Fitting a minibinder to a CheW-like domain

One leucine stood out on this target, a CheW-like domain-containing protein from Chloroflexota. It sat just after a glycine in a proline-rich stretch, and side chains from the first, second and fourth helices of a 65-residue minibinder converged on it.

Target sequence: MGPTLSDIEQRNMVVFRLHQQTYALPIEPILQIVEMVAITPIPQVSHAVEGVVNVHGATVPVVNLRRHLGLPEKALQLHTPILLVQTADWTVGLIVDEVADVLDLPAEQIARPADILPEGLGEAPVLQGLAHTKNGAILLLNLDHLFLPDQARALAQLAATPIENFMGLEETAPVEITQEDKT

Starting binder: SIEELYEFFNSSEDNKFYIEIFEAAVDKDKEKLKKIYKEFRENEEIQKKYGDEVDELFEELLKKL

The two are predicted to dock like this:
């Protein structure tokens, strides 16, 4: 646990693909990786939001990262992964094409927007950095800036809404009776 | 304003412009940056709204490479 470990392992990343490019997120905010589940569509919050899913009784908004990043569309499939990611006080699901690996990226291999881009553009980047590896470039997403403030507020409001409000459940509670039907 | 240009680049539909610019700058790919710059200059709506800001941004980016 000493400083030596933090110096060696400070870039543990989950690596995933979108279109023709490879992306990464730090492993720490990733709570779980699940396969595609039924997504409940919602009124348009933004064009990148597919809807919400029920994760252990919690509402999790689901964002199509291809659409959010302006990449070509791809049809969602049953095995399409969703990264469940903790952002601030709420969880968001990020749809990706494929989860590829878990890598340790040395900090010195990461180019940062603030070091490369003009003032202002590099201060709130959607990308945390870019790493050149033997297998190609990896684009590191910045969760803190992945969503504009209004987008983040809308997603947080969805996450705070009870899941029952999206599944068509009302004051009637037939669910308890249905769960006892084992047939 | 430069703030409006940056918001345009960071909108959900135009995040790819930000990514392409950053990637090209990291790769020191002057030809790709010049292509992106040309596309913005040839877009009359962008040029009318952000022409000076686009010029300032891409001149600074190309100077760093």
């Amino acid at each position: 646990m000493g400083p030596t470990l933090s110096d060696i392992e400070q870039r543990n990343m989950v690596v995933f693909r979108l279109h023709q490019q490879t992306y990464a997120l730090p492993i720490e905010p990733i709570l779980q990786i699940v396969e595609m589940v039924a997504i409940t569509p919602i009124p348009q919050v933004s064009h990148a939001v597919e809807g919400v899913v029920n994760v252990h009784g919690a509402t999790v908004p689901v964002v199509n990262l291809r659409r959010h990043l302006g990449l070509p569309e791809k049809a969602l499939q049953l095995h399409t992964p969703i990264l469940l990611v903790q952002t601030a006080d709420w969880t968001v699901g990020l749809i990706v094409d494929e989860v590829a690996d878990v890598l340790d990226l040395p900090a010195e291999q990461i180019a940062r927007p603030a070091d490369i881009l003009p003032e202002g553009l590099g201060e709130a980047p959607v990308l945390q950095g870019l790493a050149h590896t033997k297998n190609g470039a990896i684009l590191l997403l910045n969760l803190d800036h992945l969503f504009l403030p209004d987008q983040a507020r809308a997603l947080a409001q969805l996450a705070a809404t009870p899941i029952e409000n999206f599944m068509g459940l009302e004051e009637t509670a037939p669910v308890e009776i249905t769960q006892e039907d084992k047939t | 304003s430069i703030e409006e240009l940056y918001e345009f680049f960071n909108s959900s539909e135009d995040n790819k412009f930000y990514i392409e610019i950053f990637e090209a700058a990291v790769d020191k790919d002057k030809e790709k940056l010049k292509k992106i710059y040309k596309e913005f200059r040839e877009n009359e709506e962008i040029q009318k709204k952000y022409g000076d800001e686009v010029d300032e941004l891409f001149e600074e980016l190309l100077k760093k490479l």

The structures were computed rather than measured, as was each mutation's effect, which came from a prediction model's score for the interface.

That leucine was target Leu121. Beside it, the binder's second helix ran along a mostly hydrophobic surface from target Leu69 to Leu130. Each design below was made by mutating the reference, meaning the best binder so far, and was compared with it.

The first design combined N10H and S11R in helix 1 with K16H in helix 2. Asn10 and Ser11 only grazed the target, while Lys16 made a backbone hydrogen bond with target Leu69. Predicted affinity increased, and this became the reference. His10 rested on target Ala124 and Pro125, and Arg11 made little contact. His16 kept the backbone bond, lay against target Leu69 through Leu71 and bonded to the Gly70 backbone. The histidine rings may have helped by covering these loops, though neither was tested alone.

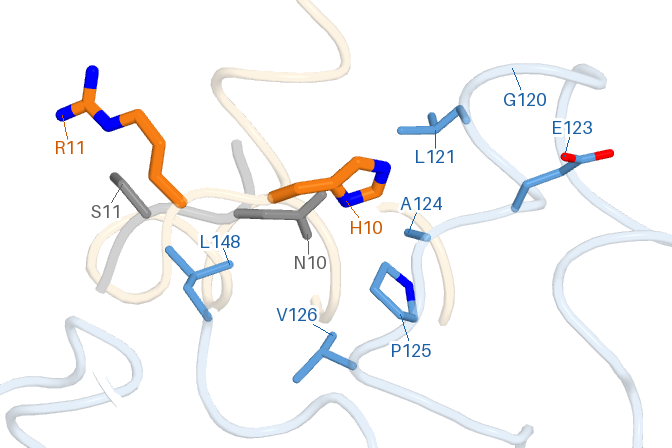
N10H and S11R near target Ala124, Pro125 and Leu148, with old side chains in gray, new ones in orange and target residues in blue. Each close-up shows one of several predicted models, with close polar atoms joined by dashes; the description keeps to bonds found in a majority of the models.

Next came E13D, E23R and L61F. Glu13, in a loop, shared a backbone hydrogen bond with target His68, Glu23 bonded to target Gln21, and Leu61 touched target Pro118. The design was inferior by the score and was dropped. Arg23 reached target Leu139 and Phe61 reached target Leu117, but both hydrogen bonds disappeared, along with some packing elsewhere. Those losses probably outweighed the gains.

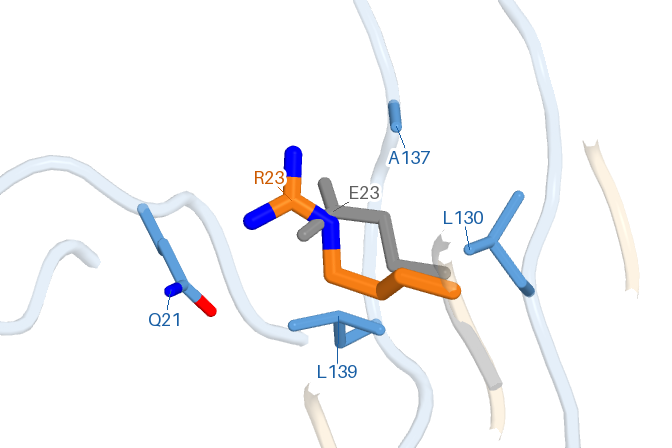
E23R beside target Gln21, Leu130 and Leu139.

N15L changed a helix 2 asparagine that lay against target Leu69 and Val126. It proved superior by the score and was carried forward. Leu15 kept both neighbors and added a backbone hydrogen bond with Leu69, while binder Ile2 settled onto target Gly120 and Leu121. Leucine likely suited this greasy spot better than an amide, which gives up favorable bonds to water when buried.

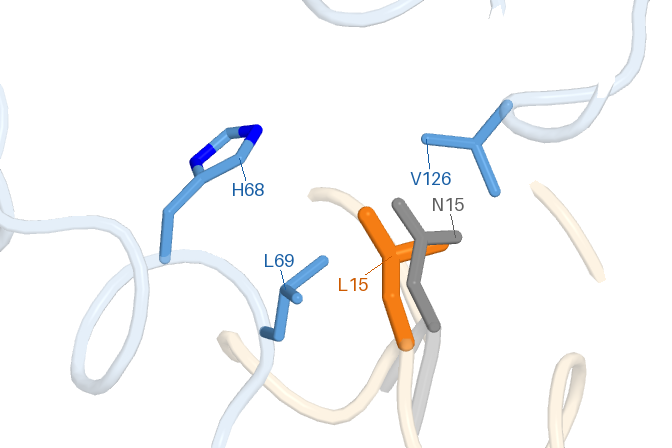
N15L with target His68, Leu69 and Val126.

F22W enlarged a helix 2 ring enclosed by target Arg112, Pro113, Ile116, Leu117, Leu127, Gly129 and Leu130. Predicted affinity decreased sharply, so Phe22 stayed. Tryptophan occupied the same pocket but lost Arg112 and Ile116, and helix 1 rearranged its contacts. The pocket seems to have been a close fit for phenylalanine, leaving the larger indole no good way to sit.

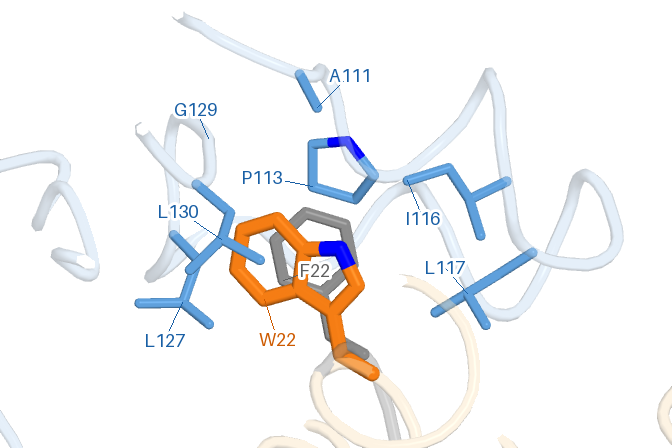
F22W among target Pro113, Ile116, Leu117, Leu127 and Leu130.

Another design paired H10K with two reversions, R11S and L15N. In the reference, His10 by now lay on target Phe147 and Leu148 and bonded to Leu146 and Gln151. Arg11 formed a salt bridge with target Asp150, and Leu15 held target Leu69 and Val126. The result was far inferior by the score. Lys10 turned to the backbone of target Gly120 and Glu123, the salt bridge vanished, and Asn15 kept only its packing on Leu69. Undoing N15L plausibly explained part of the loss.

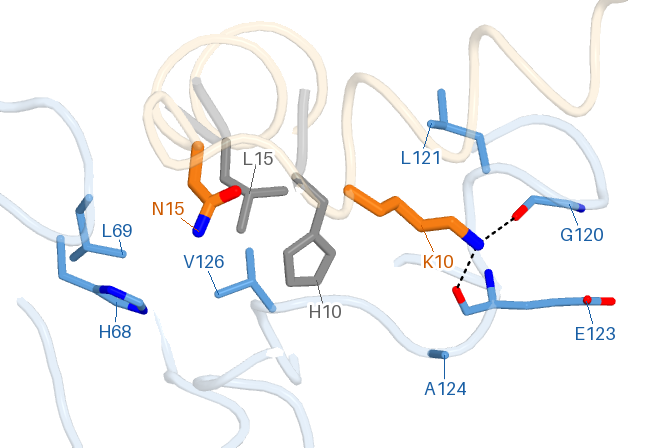
H10K and L15N near target Leu69, Gly120, Glu123 and Val126, with the old binder laid onto the new pose.

In helix 4, L57F replaced a leucine touching target Pro118 and Leu121. Predicted affinity was essentially unchanged, and the reference stood. Phe57 met the same partners, and the extra packing elsewhere brought no evident benefit. This position apparently had room for either hydrophobic side chain.

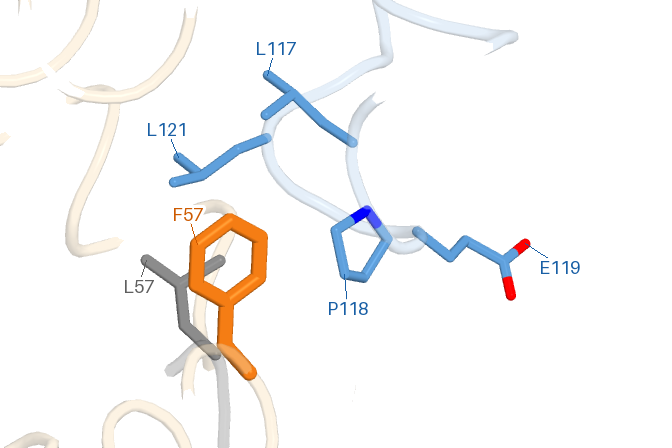
L57F beside target Pro118 and Leu121.

E3Y, D14L and K35Q were tried together. Glu3 touched target Gly120 and sat near the negative charge of target Glu123. Asp14 only brushed target Leu69, and Lys35 had no steady partner. Predicted affinity increased, and all three mutations entered the reference. None of the new side chains made a firm contact, so added packing did not explain the gain. Relief of the repulsion from Glu123 is one possibility.

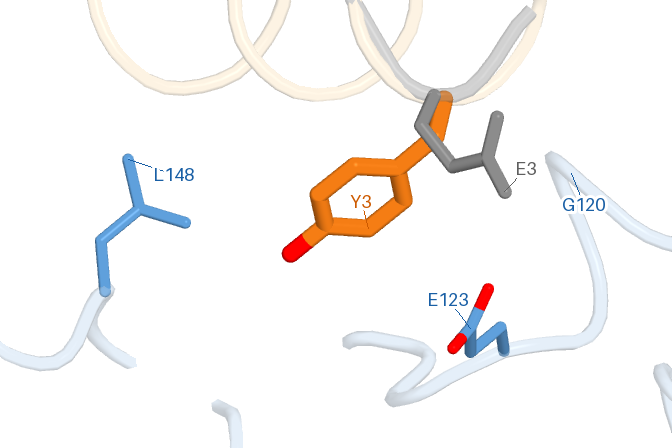
E3Y near target Gly120, Glu123 and Leu148.

R11L, L15F and A25W followed. Arg11 had paired with target Asp150, Leu15 had rested on target Leu69 and Val126, and Ala25 had skimmed target Ile116 and Leu117. By the score, this design was greatly inferior, and it was discarded. The binder could not be placed on the target with confidence, so its contacts were uncertain. Crowding by two large rings and loss of the salt bridge are reasonable guesses.

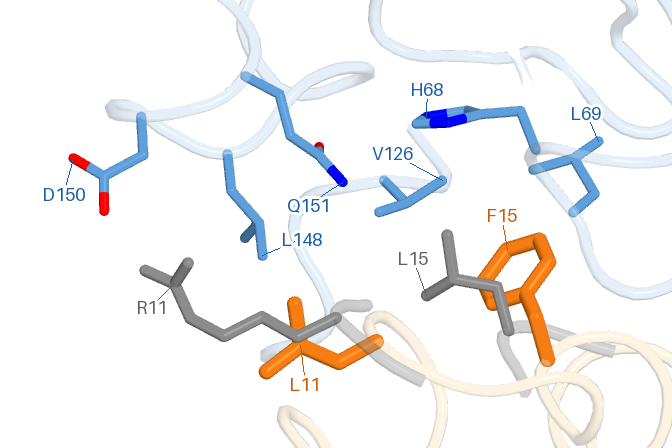
L15F and R11L with target Leu69, Val126, Leu148 and Asp150.

E23V removed a helix 2 glutamate that bonded to target Gln21 and lay against target Leu130 and Leu139. The score hardly moved, and Glu23 was retained. Valine kept only Leu130, while binder His10 gained a bond to target Gln151. The Gln21 bond therefore looked dispensable, which suggests that its loss alone did not account for the earlier result with E23R.

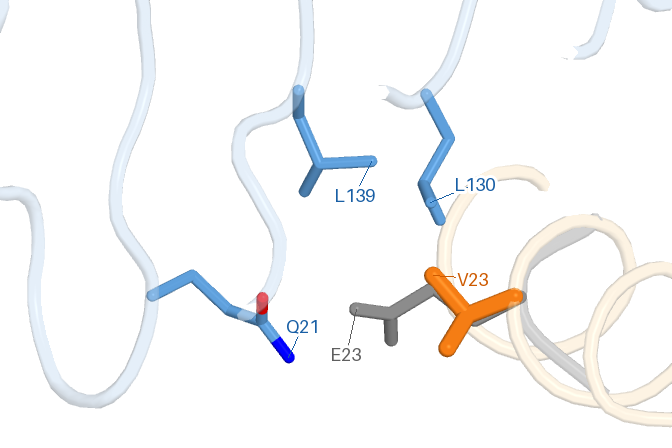
E23V beside target Gln21, Leu130 and Leu139.

R41K exchanged a helix 3 arginine that had no lasting contact with the target. Predicted affinity stayed about level, and the mutation was not adopted. Lysine found no partner either, and keeping the same charge away from the interface presumably changed little.

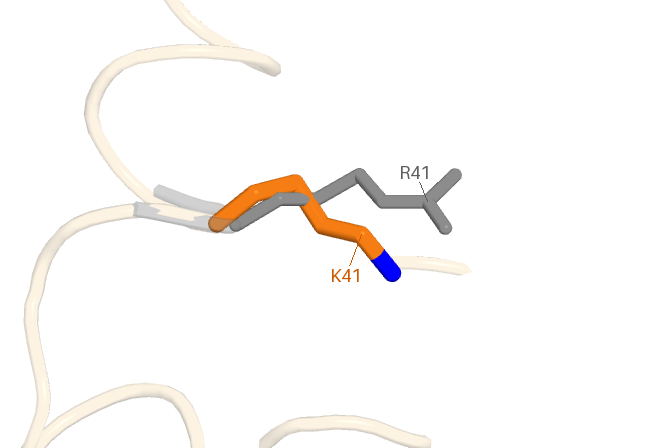
R41K, with no target residue close enough to be drawn.

I2R, E7S and L15F altered Ile2, which covered target Gly120 and Leu121, Glu7, which grazed target Leu148, and Leu15, with its backbone bond to target Leu69. A large decrease in predicted affinity left the reference in place. Arg2 traded its packing for a bond to the backbone of target Glu119, and Ser7 had no steady contact. Phe15 still touched target Leu69 and Val126 but lacked the backbone bond, and the Arg11 salt bridge broke. The mutations may have jointly unseated helix 1.

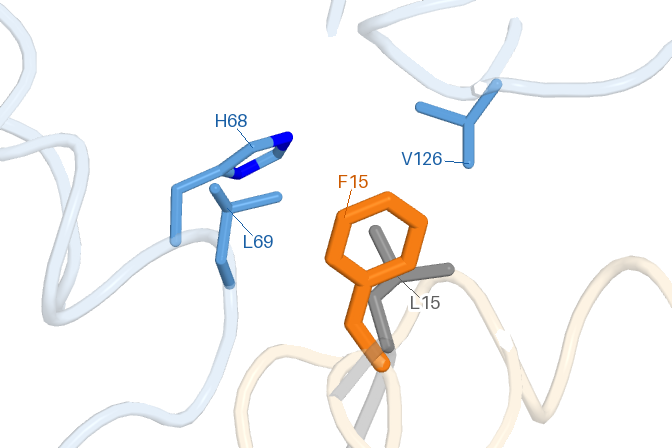
L15F with target His68, Leu69 and Val126.

A related design carried I2N, L15V and L61F, changing the residues that covered target Leu121, Leu69 and Pro118, respectively. It was far inferior by the score and was set aside. Asn2 bonded to the backbone of target Glu119 but let go of Leu121, as did binder Tyr6. Val15 kept its packing without the backbone bond, and Phe61 added target Leu117. Uncovering Leu121 and loosening the hold on Leu69 could both have contributed.

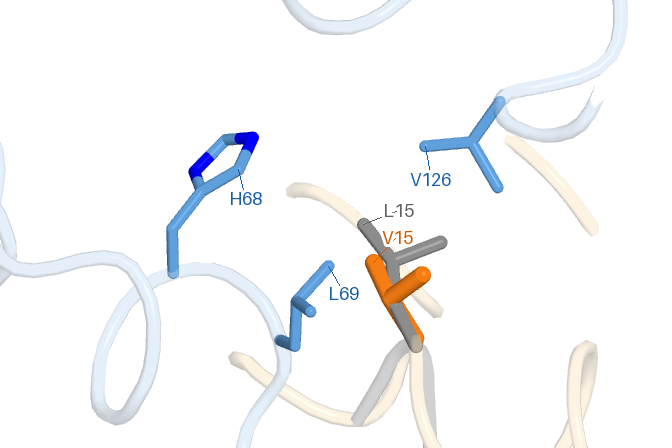
L15V with target His68, Leu69 and Val126.

Y3W, Y6A and Y18F replaced three tyrosines. Tyr3 was only lightly engaged, while Tyr6 lay on target Leu121 and bonded to the Val126 backbone. Tyr18 nestled among target Leu117, Leu121, Val126 and Leu127 and bonded to the Leu121 backbone. Predicted affinity decreased, so the tyrosines remained. Trp3 reached target Glu123 and Phe18 stayed well packed, but Ala6 scarcely met the target and both hydrogen bonds were gone. Tyrosine may suit this stretch because it can cover nonpolar side chains while bonding to exposed backbone.

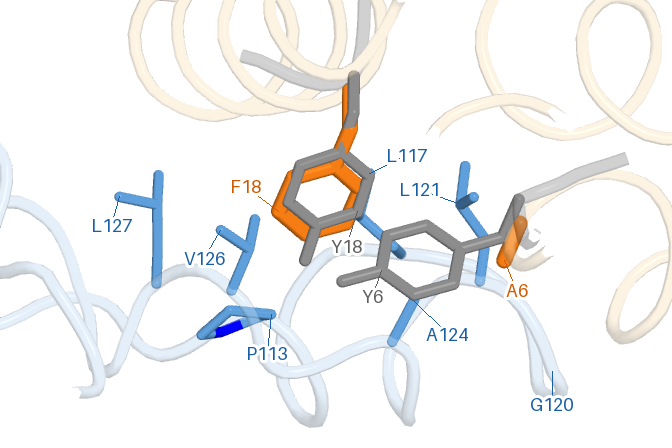
Y18F and Y6A among target Leu117, Leu121, Val126 and Leu127.

L15F, Y18E and E60D changed Leu15 beside target Leu69, Tyr18 in its hydrophobic cluster, and Glu60 against target Pro118. Predicted affinity decreased steeply, and none was kept. The binder shifted on the target. Glu18 held only target Val126, Phe15 lay on target His68 and Leu69, and Asp60 lost contact. A charge placed among leucines was a likely cause, though every design containing L15F had fared badly.

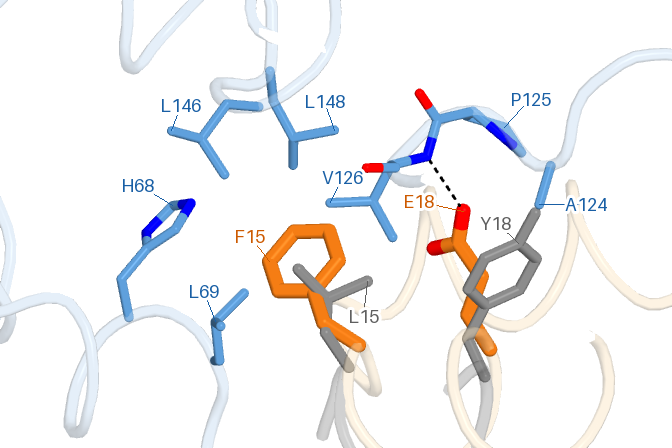
Y18E and L15F near target His68, Leu69 and Val126.

E13F, V26T and L57A were also combined. Glu13 by now bonded to target His47 and the Ala48 backbone and touched Arg67. Val26 rested on target Ala111 and Ile116, and Leu57 on target Pro118 and Leu121. This design came out inferior by the score. Phe13 lay against target His47 and His68 without hydrogen bonds, while Thr26 and Ala57 made only glancing contact. Lost polar bonds and thinner packing probably shared the blame.

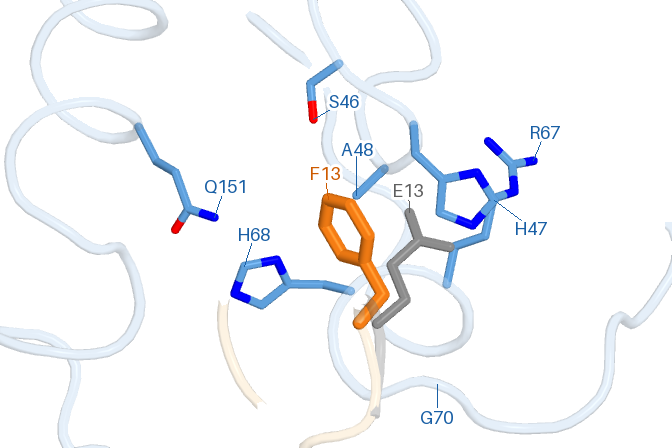
E13F near target His47, Ala48, Arg67 and His68.

The best design overall was thus the reference carrying E3Y, N10H, S11R, D14L, N15L, K16H and K35Q. It was far superior to the start by the score, and its interface was predicted with confidence.

Final binder: SIYELYEFFHRSELLHFYIEIFEAAVDKDKEKLKQIYKEFRENEEIQKKYGDEVDELFEELLKKL

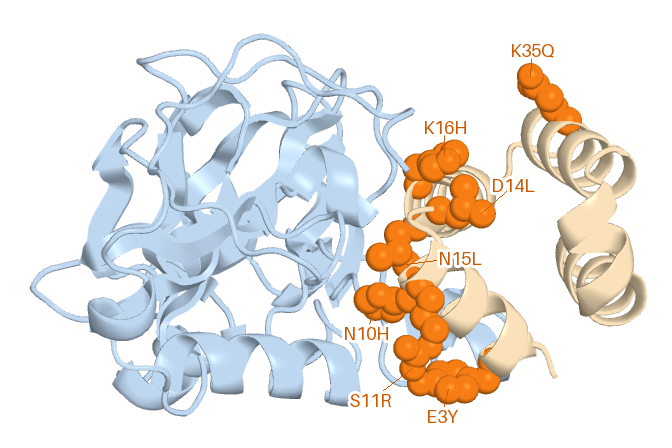
The final complex, with the target in pale blue, the binder in pale orange and side chains that differ from the start as orange spheres.

The predictions favored a binder with a closely fitted hydrophobic face on helix 2. The clearest evidence, from single mutations, was for leucine over asparagine at position 15, against target Leu69 and Val126, and for phenylalanine over tryptophan at 22, between target Ile116 and Leu130. Combined mutations suggested keeping tyrosines at 6 and 18 to bond to the target backbone, nonpolar cover from Ile2 and Val26, and a polar rim in which His10 met target Phe147, Arg11 met Asp150 and Glu13 met His47. Position 57 accepted leucine or phenylalanine, and 23 accepted glutamate or valine. Beyond extra bulk at 22, the predictions argued more tentatively against aromatic or beta-branched residues at 15, a charge at 18, polar residues at 2, and an acid at 3 facing target Glu123.